# Side-chain swaps in a nanobody against a HicA toxin

The target is a bacterial HicA family toxin from a type II toxin-antitoxin system: MSKGLPALRARELVRILEKAGFVAWRQKGSHLTMYRASDRRALTVPVHFRKTIPKGTLHAIIKQAGFTSEQFAELMED

The starting nanobody is: QVQLQESGGGLVQAGGSLRLSCAASGNISDNYNHGWYRQAPGKEREFVAAITQSQGNLYADSVKGRFTISRDNAKNTVYLQMNSLKPEDTAVYYCASGALLYWGQGTQVTVSS

The two are predicted to dock like this:
Amino acid sequence: MSKGLPALRARELVRILEKAGFVAWRQKGSHLTMYRASDRRALTVPVHFRKTIPKGTLHAIIKQAGFTSEQFAELMED
Amino acid sequence: QVQLQESGGGLVQAGGSLRLSCAASGNISDNYNHGWYRQAPGKEREFVAAITQSQGNLYADSVKGRFTISRDNAKNTVYLQMNSLKPEDTAVYYCASGALLYWGQGTQVTVSS
Repeated sequence: MSKGLPALRARELVRILEKAGFVAWRQKGSHLTMYRASDRRALTVPVHFRKTIPKGTLHAIIKQAGFTSEQFAELMED
Repeated sequence: QVQLQESGGGLVQAGGSLRLSCAASGNISDNYNHGWYRQAPGKEREFVAAITQSQGNLYADSVKGRFTISRDNAKNTVYLQMNSLKPEDTAVYYCASGALLYWGQGTQVTVSS
């Protein structure tokens, strides 16, 4: 399920999501809602900045963002 | 690291205008969005406007047509021009970079009727 995904912290994932057009919309506690207006897509990122995101959660966010594996890999490299 | 400092807040009558400034102490990175957020008493901090990497300038529906975000690269400064202010715009306004990873201290905007 989450096999092969890198260990990412929230700041790294947020950078990737912003490159893909997501904008931080609001934050409630440790949950940051991000929104992309072009396709009206919303998702939530756990923002414990000192911790890596659990890989299952990361996989779910990648799927919710609509990334292919190739798109995600390209966004990470930049 | 970028450190952010907001200025330009104050008391203004409804219908008035203010311009907020967000001065950065380091390089403003193209790797992050730069934006304004606000928090009214008893409410969660909410999005106002952003200069994005890939989607142009974006605005919350409640401020479209009244607020304009802009950037001066020579001064490392992001601005929020606020026109036609309403009492509902009363809040502490925060400049942010990197999806709320870097915050300023906030500047109070109070709009009286």

The target's site spans helical residues R11, V14, R15 and E18 to A20, loop residues G21, F22, A37 and F49, and strand residues V23 to K28, L32 and Y35. Numbering is sequential along each chain.

However plausible they seem, all structures and binding effects here are computed, not measured. Swaps are in the binder, and each candidate is compared with the baseline, the best design so far.

## Candidate 1

Problem: Are N33L and L101Y predicted to give the target a stronger partner?

Solution: No, a weaker one. In CDR1, N33 hydrogen-bonds to the target's E18 and F22 backbone, while CDR3's L101 rests against target R11 and F49. Leucine lacks a hydrogen-bonding side chain, but with two swaps and no reliable pose, the cause is uncertain.

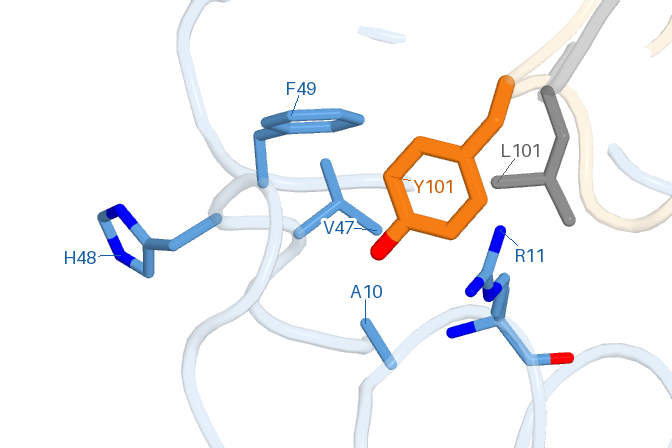
L101Y near target R11 and F49, with the old side chain gray, the new one orange and target residues blue. The close-ups each come from a single predicted structure, whose polar contacts are dashed; the discussion ignores those that don't recur across predictions.

## Candidate 2

Problem: Is pairing Y32R with L101E favourable for predicted binding?

Solution: Yes, favourable. CDR1's R32 keeps tyrosine's contact with target R15, despite their like charges, and forms a salt bridge with E18. E101 retains leucine's contacts and adds a salt bridge to target R11. Charge pairing plausibly helps, though neither swap is isolated. Both enter the baseline.

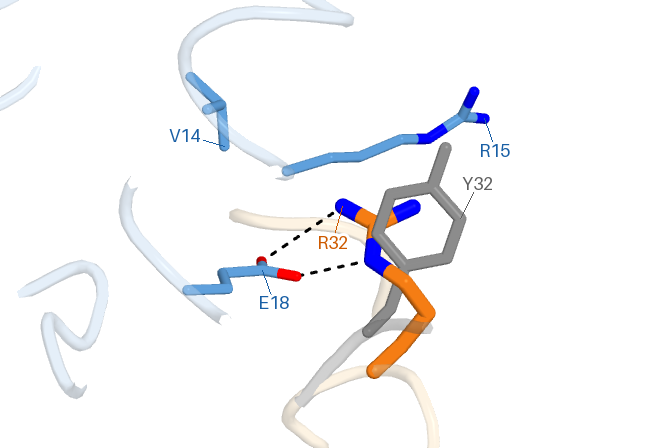
Y32R beside target V14, R15 and E18.

## Candidate 3

Problem: How does E101F change modelled engagement with the target?

Solution: It leaves engagement about unchanged. Phenylalanine gives up the salt bridge and the F49 contact, lying instead against target A10, R11, V14 and V47. Nonpolar packing may offset the lost charge pair. E101 stays.

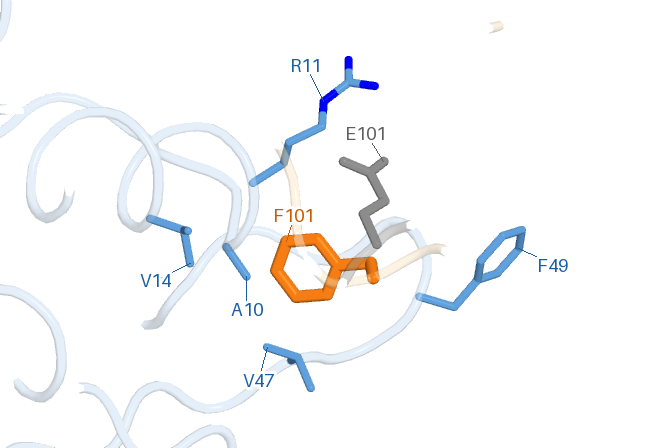
E101F among target A10, R11, V14, V47 and F49.

## Candidate 4

Problem: Is the N33G variant expected to bind worse?

Solution: Yes, much worse. Glycine removes the side chain that touches target E18 and hydrogen-bonds to the F22 backbone. No dependable pose emerges, suggesting that asparagine helps anchor CDR1.

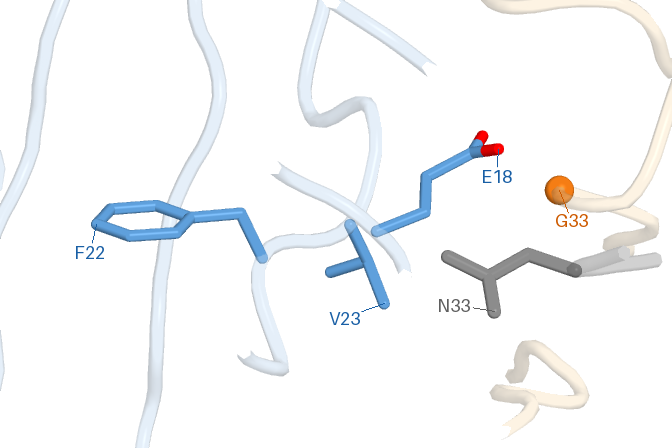
N33G near target E18, F22 and V23.

## Candidate 5

Problem: Good or bad for predicted binding: S54M?

Solution: Neither. CDR2's S54 only grazes target E18 to G21. Methionine reaches G21, but this peripheral contact seems to add little, and S54 stays.

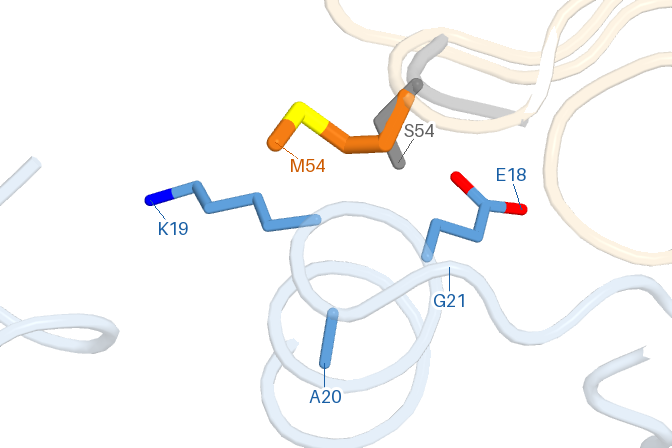
S54M beside target E18 to G21.

## Candidate 6

Problem: Any predicted binding benefit from L58M?

Solution: No benefit, no harm. CDR2's L58 touches target V23 and A37, and methionine extends this to Y35. Either nonpolar side chain appears to suit the patch, and L58 stays.

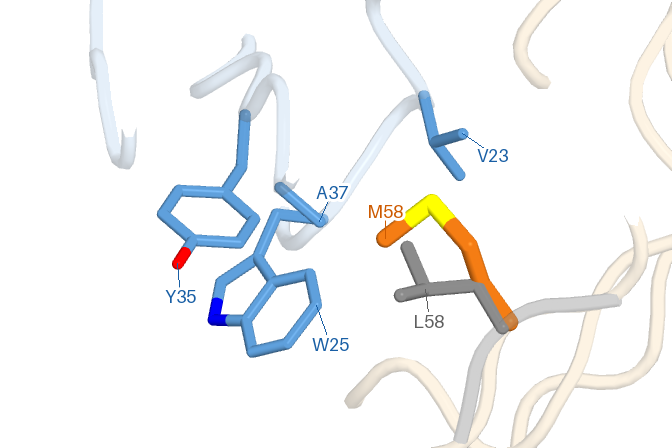
L58M against target V23, W25, Y35 and A37.

## Candidate 7

Problem: Does S54A make a stronger partner in the model?

Solution: No, an equivalent one. Like serine, alanine scarcely reaches target E18 to G21, so the hydroxyl seems dispensable. The baseline stands.

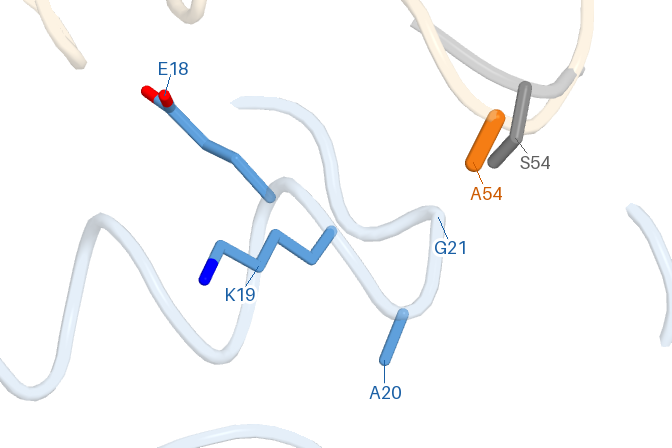
S54A near target E18 to G21.

## Candidate 8

Problem: Are N33F and L100P together favourable for predicted binding?

Solution: No, strongly unfavourable. Phenylalanine cannot make N33's side-chain hydrogen bond to target F22. Proline constrains CDR3 and replaces a leucine that sits against target A24 and L32. The pose is unreliable, and either swap could contribute.

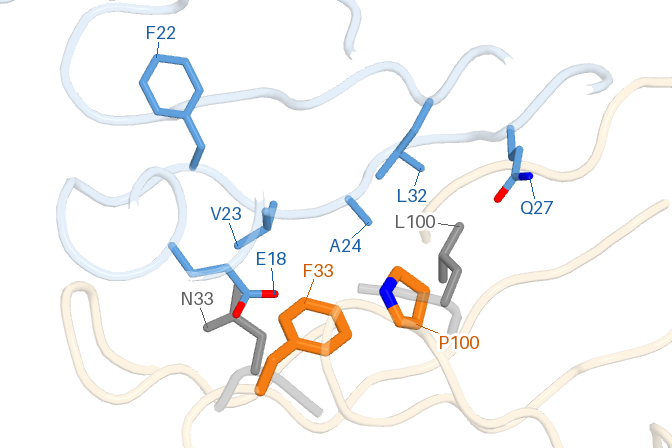
N33F and L100P with target E18, F22, A24 and L32.

## Candidate 9

Problem: How does S54P alter computed engagement?

Solution: It weakens engagement, leaving no trustworthy pose. Serine's faint contacts don't explain this. Since alanine and methionine are tolerated, proline's ring may distort the CDR2 backbone.

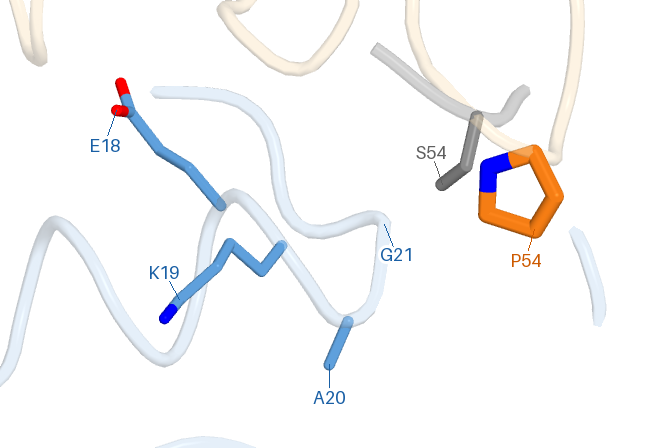
S54P beside target E18 to G21.

## Candidate 10

Problem: Is a variant with R32S and S54L expected to bind worse?

Solution: Yes, worse, and its pose is uncertain. Serine cannot form R32's salt bridge with target E18. That loss is a plausible cause, since position 54 accepts methionine, but leucine's effect is not isolated.

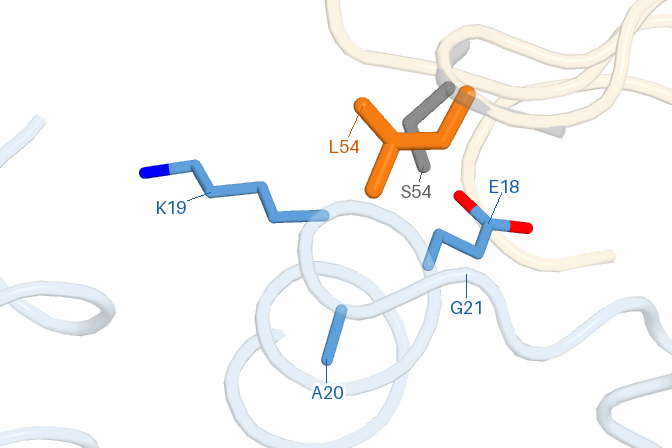
S54L near target E18 to G21.

## Candidate 11

Problem: Good or bad for modelled binding: N33K?

Solution: Very bad. Although target E18 offers an opposite charge, no convincing pose forms. Lysine is probably too long to reproduce asparagine's hydrogen bond to the F22 backbone.

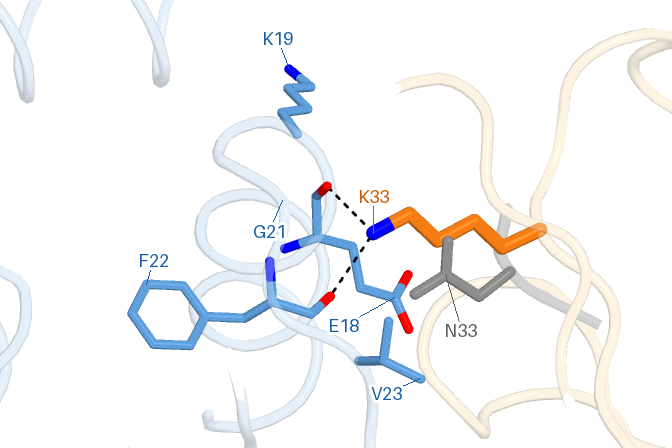
N33K near target E18, F22 and V23.

## Candidate 12

Problem: Any computed binding benefit from Q53Y?

Solution: No benefit, no harm. CDR2's Q53 leans on target K19, whereas tyrosine finds no lasting contact. The binder's S54 gains a hydrogen bond to the K19 backbone, perhaps compensating. Q53 stays.

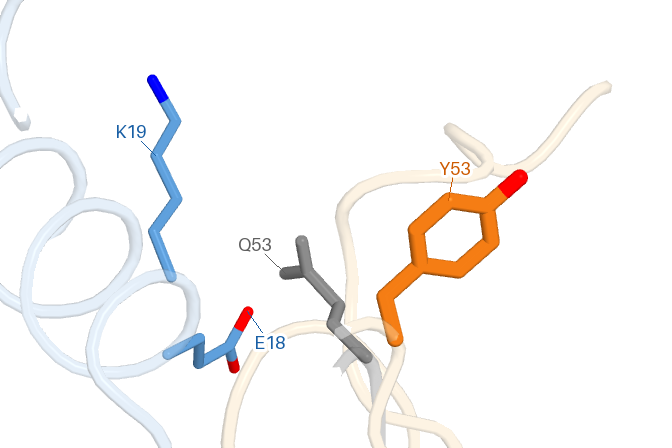
Q53Y near target E18 and K19.

## Candidate 13

Problem: Does A99G give the target a stronger predicted partner?

Solution: Yes, a much stronger one. This CDR3 position loses contact with target V14 but keeps its backbone hydrogen bond to E18. Binder L100 now reaches target R26, while binder T52 and E101 lose packing against V23 and R11, respectively. These contacts hardly explain so large a gain; glycine may let the loop settle more comfortably. G99 joins the baseline.

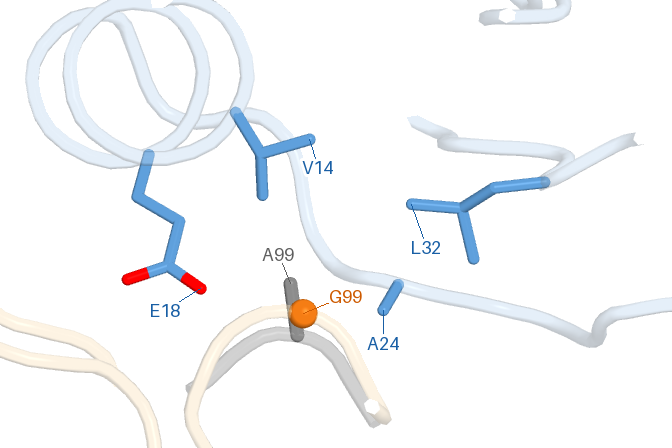
A99G with target V14, E18, A24 and L32.

## Candidate 14

Problem: Is N33A favourable for binding in the model?

Solution: No, highly unfavourable. Alanine still touches target E18 but loses the hydrogen bonds to E18 and F22. Binder F47 and L58 also slip off target V23, despite new contacts elsewhere. N33 thus seems to help position the wider interface.

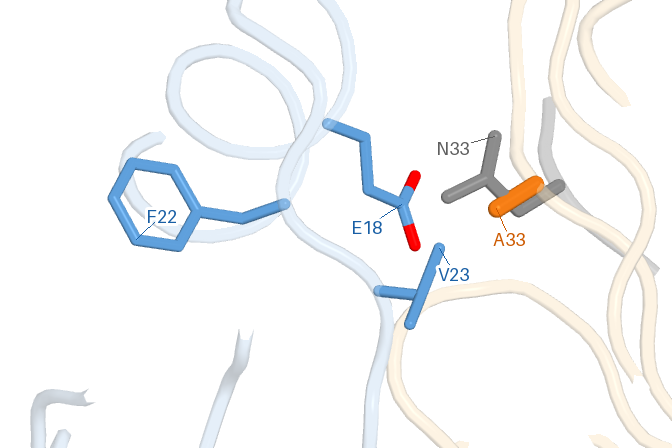
N33A beside target E18, F22 and V23.

## Candidate 15

Problem: How do L58Y and L100Y affect predicted engagement?

Solution: They weaken it greatly. L58 covers target V23, and L100 nestles against A24, R26 and L32. Tyrosine may be too bulky at either site, but without a credible pose or separate swaps, this remains a guess.

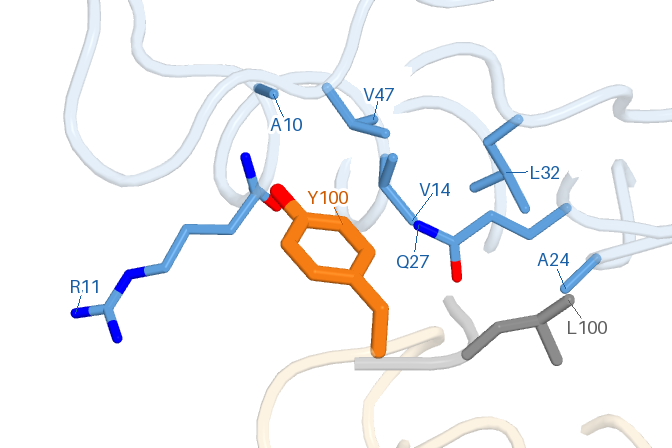
L100Y near target V14, A24, Q27 and L32.

## Candidate 16

Problem: Is the Q55Y variant expected to bind worse?

Solution: No, better. CDR2's Q55 rests only on target G21. Tyrosine spreads across K19, A20 and G21 and hydrogen-bonds to the K19 backbone, while binder L58 gains target W25 and Y35. A broad ring with a polar tip seems to suit this helix end. Y55 enters the baseline.

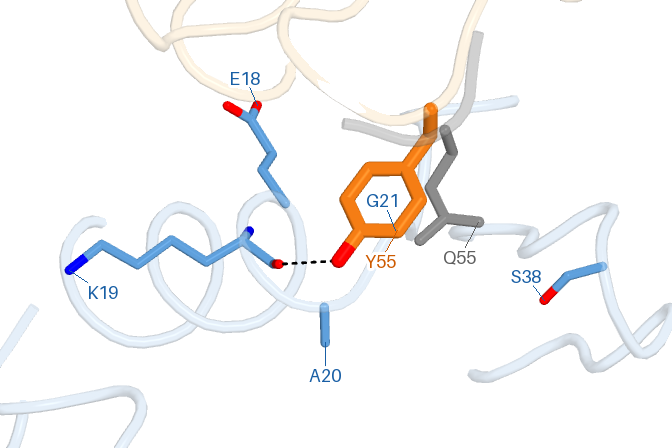
Q55Y against target K19, A20 and G21.

## Candidate 17

Problem: Good or bad for computed binding: N33S?

Solution: Very bad. Serine hydrogen-bonds to target E18 and touches V23, but the bond to the F22 backbone disappears, as does binder F47's contact with V23. Polarity alone appears insufficient without asparagine's reach and shape.

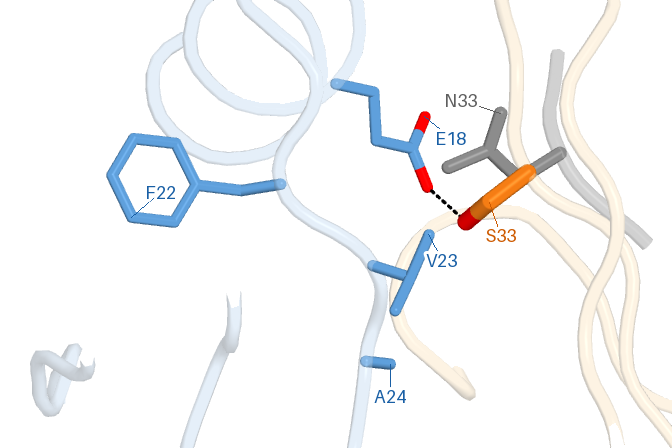
N33S near target E18, F22, V23 and A24.

## The best design

Candidate 16 is best overall, carrying Y32R, Q55Y, A99G and L101E. It is predicted to bind far better than the start, with a confidently modelled interface.

Its sequence is: QVQLQESGGGLVQAGGSLRLSCAASGNISDNRNHGWYRQAPGKEREFVAAITQSYGNLYADSVKGRFTISRDNAKNTVYLQMNSLKPEDTAVYYCASGGLEYWGQGTQVTVSS

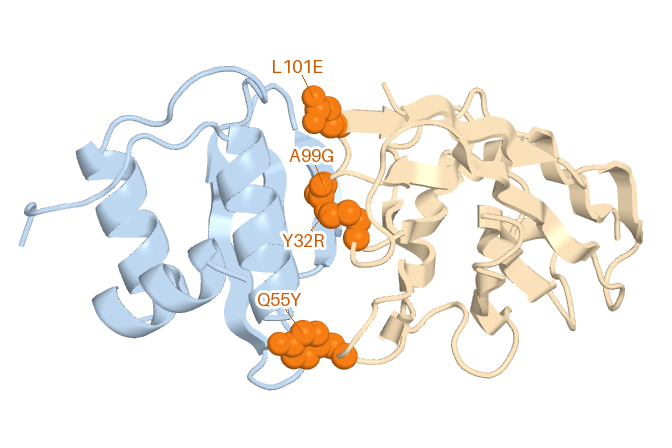
The final complex, with the target pale blue, the binder pale orange and side chains that differ from the start as orange spheres.

## What this target wants

The predictions favor a polar network around target E18: a salt bridge from binder R32 and backbone hydrogen bonds from N33 and G99. Asparagine at 33 also bonds to the target's F22 backbone, and every candidate replacing it fares worse. Position 99 favors glycine over alanine.

Around this network, the models favor tyrosine at 55 over target K19 to G21, leucine or methionine at 58 against V23, and leucine at 100 against A24, R26 and L32. Position 101 accepts glutamate or phenylalanine beside target R11. The binder's framework, never varied here, contributes too: F47 covers target V23 and W25, Y37 hydrogen-bonds to the A24 backbone, and E44 pairs with R26.

Binder positions 53 and 54 show little to gain. The predictions argue against replacing N33 or placing proline at 54. They also caution against R32S, L100P and tyrosines at 58 and 100, though these appear only in paired swaps.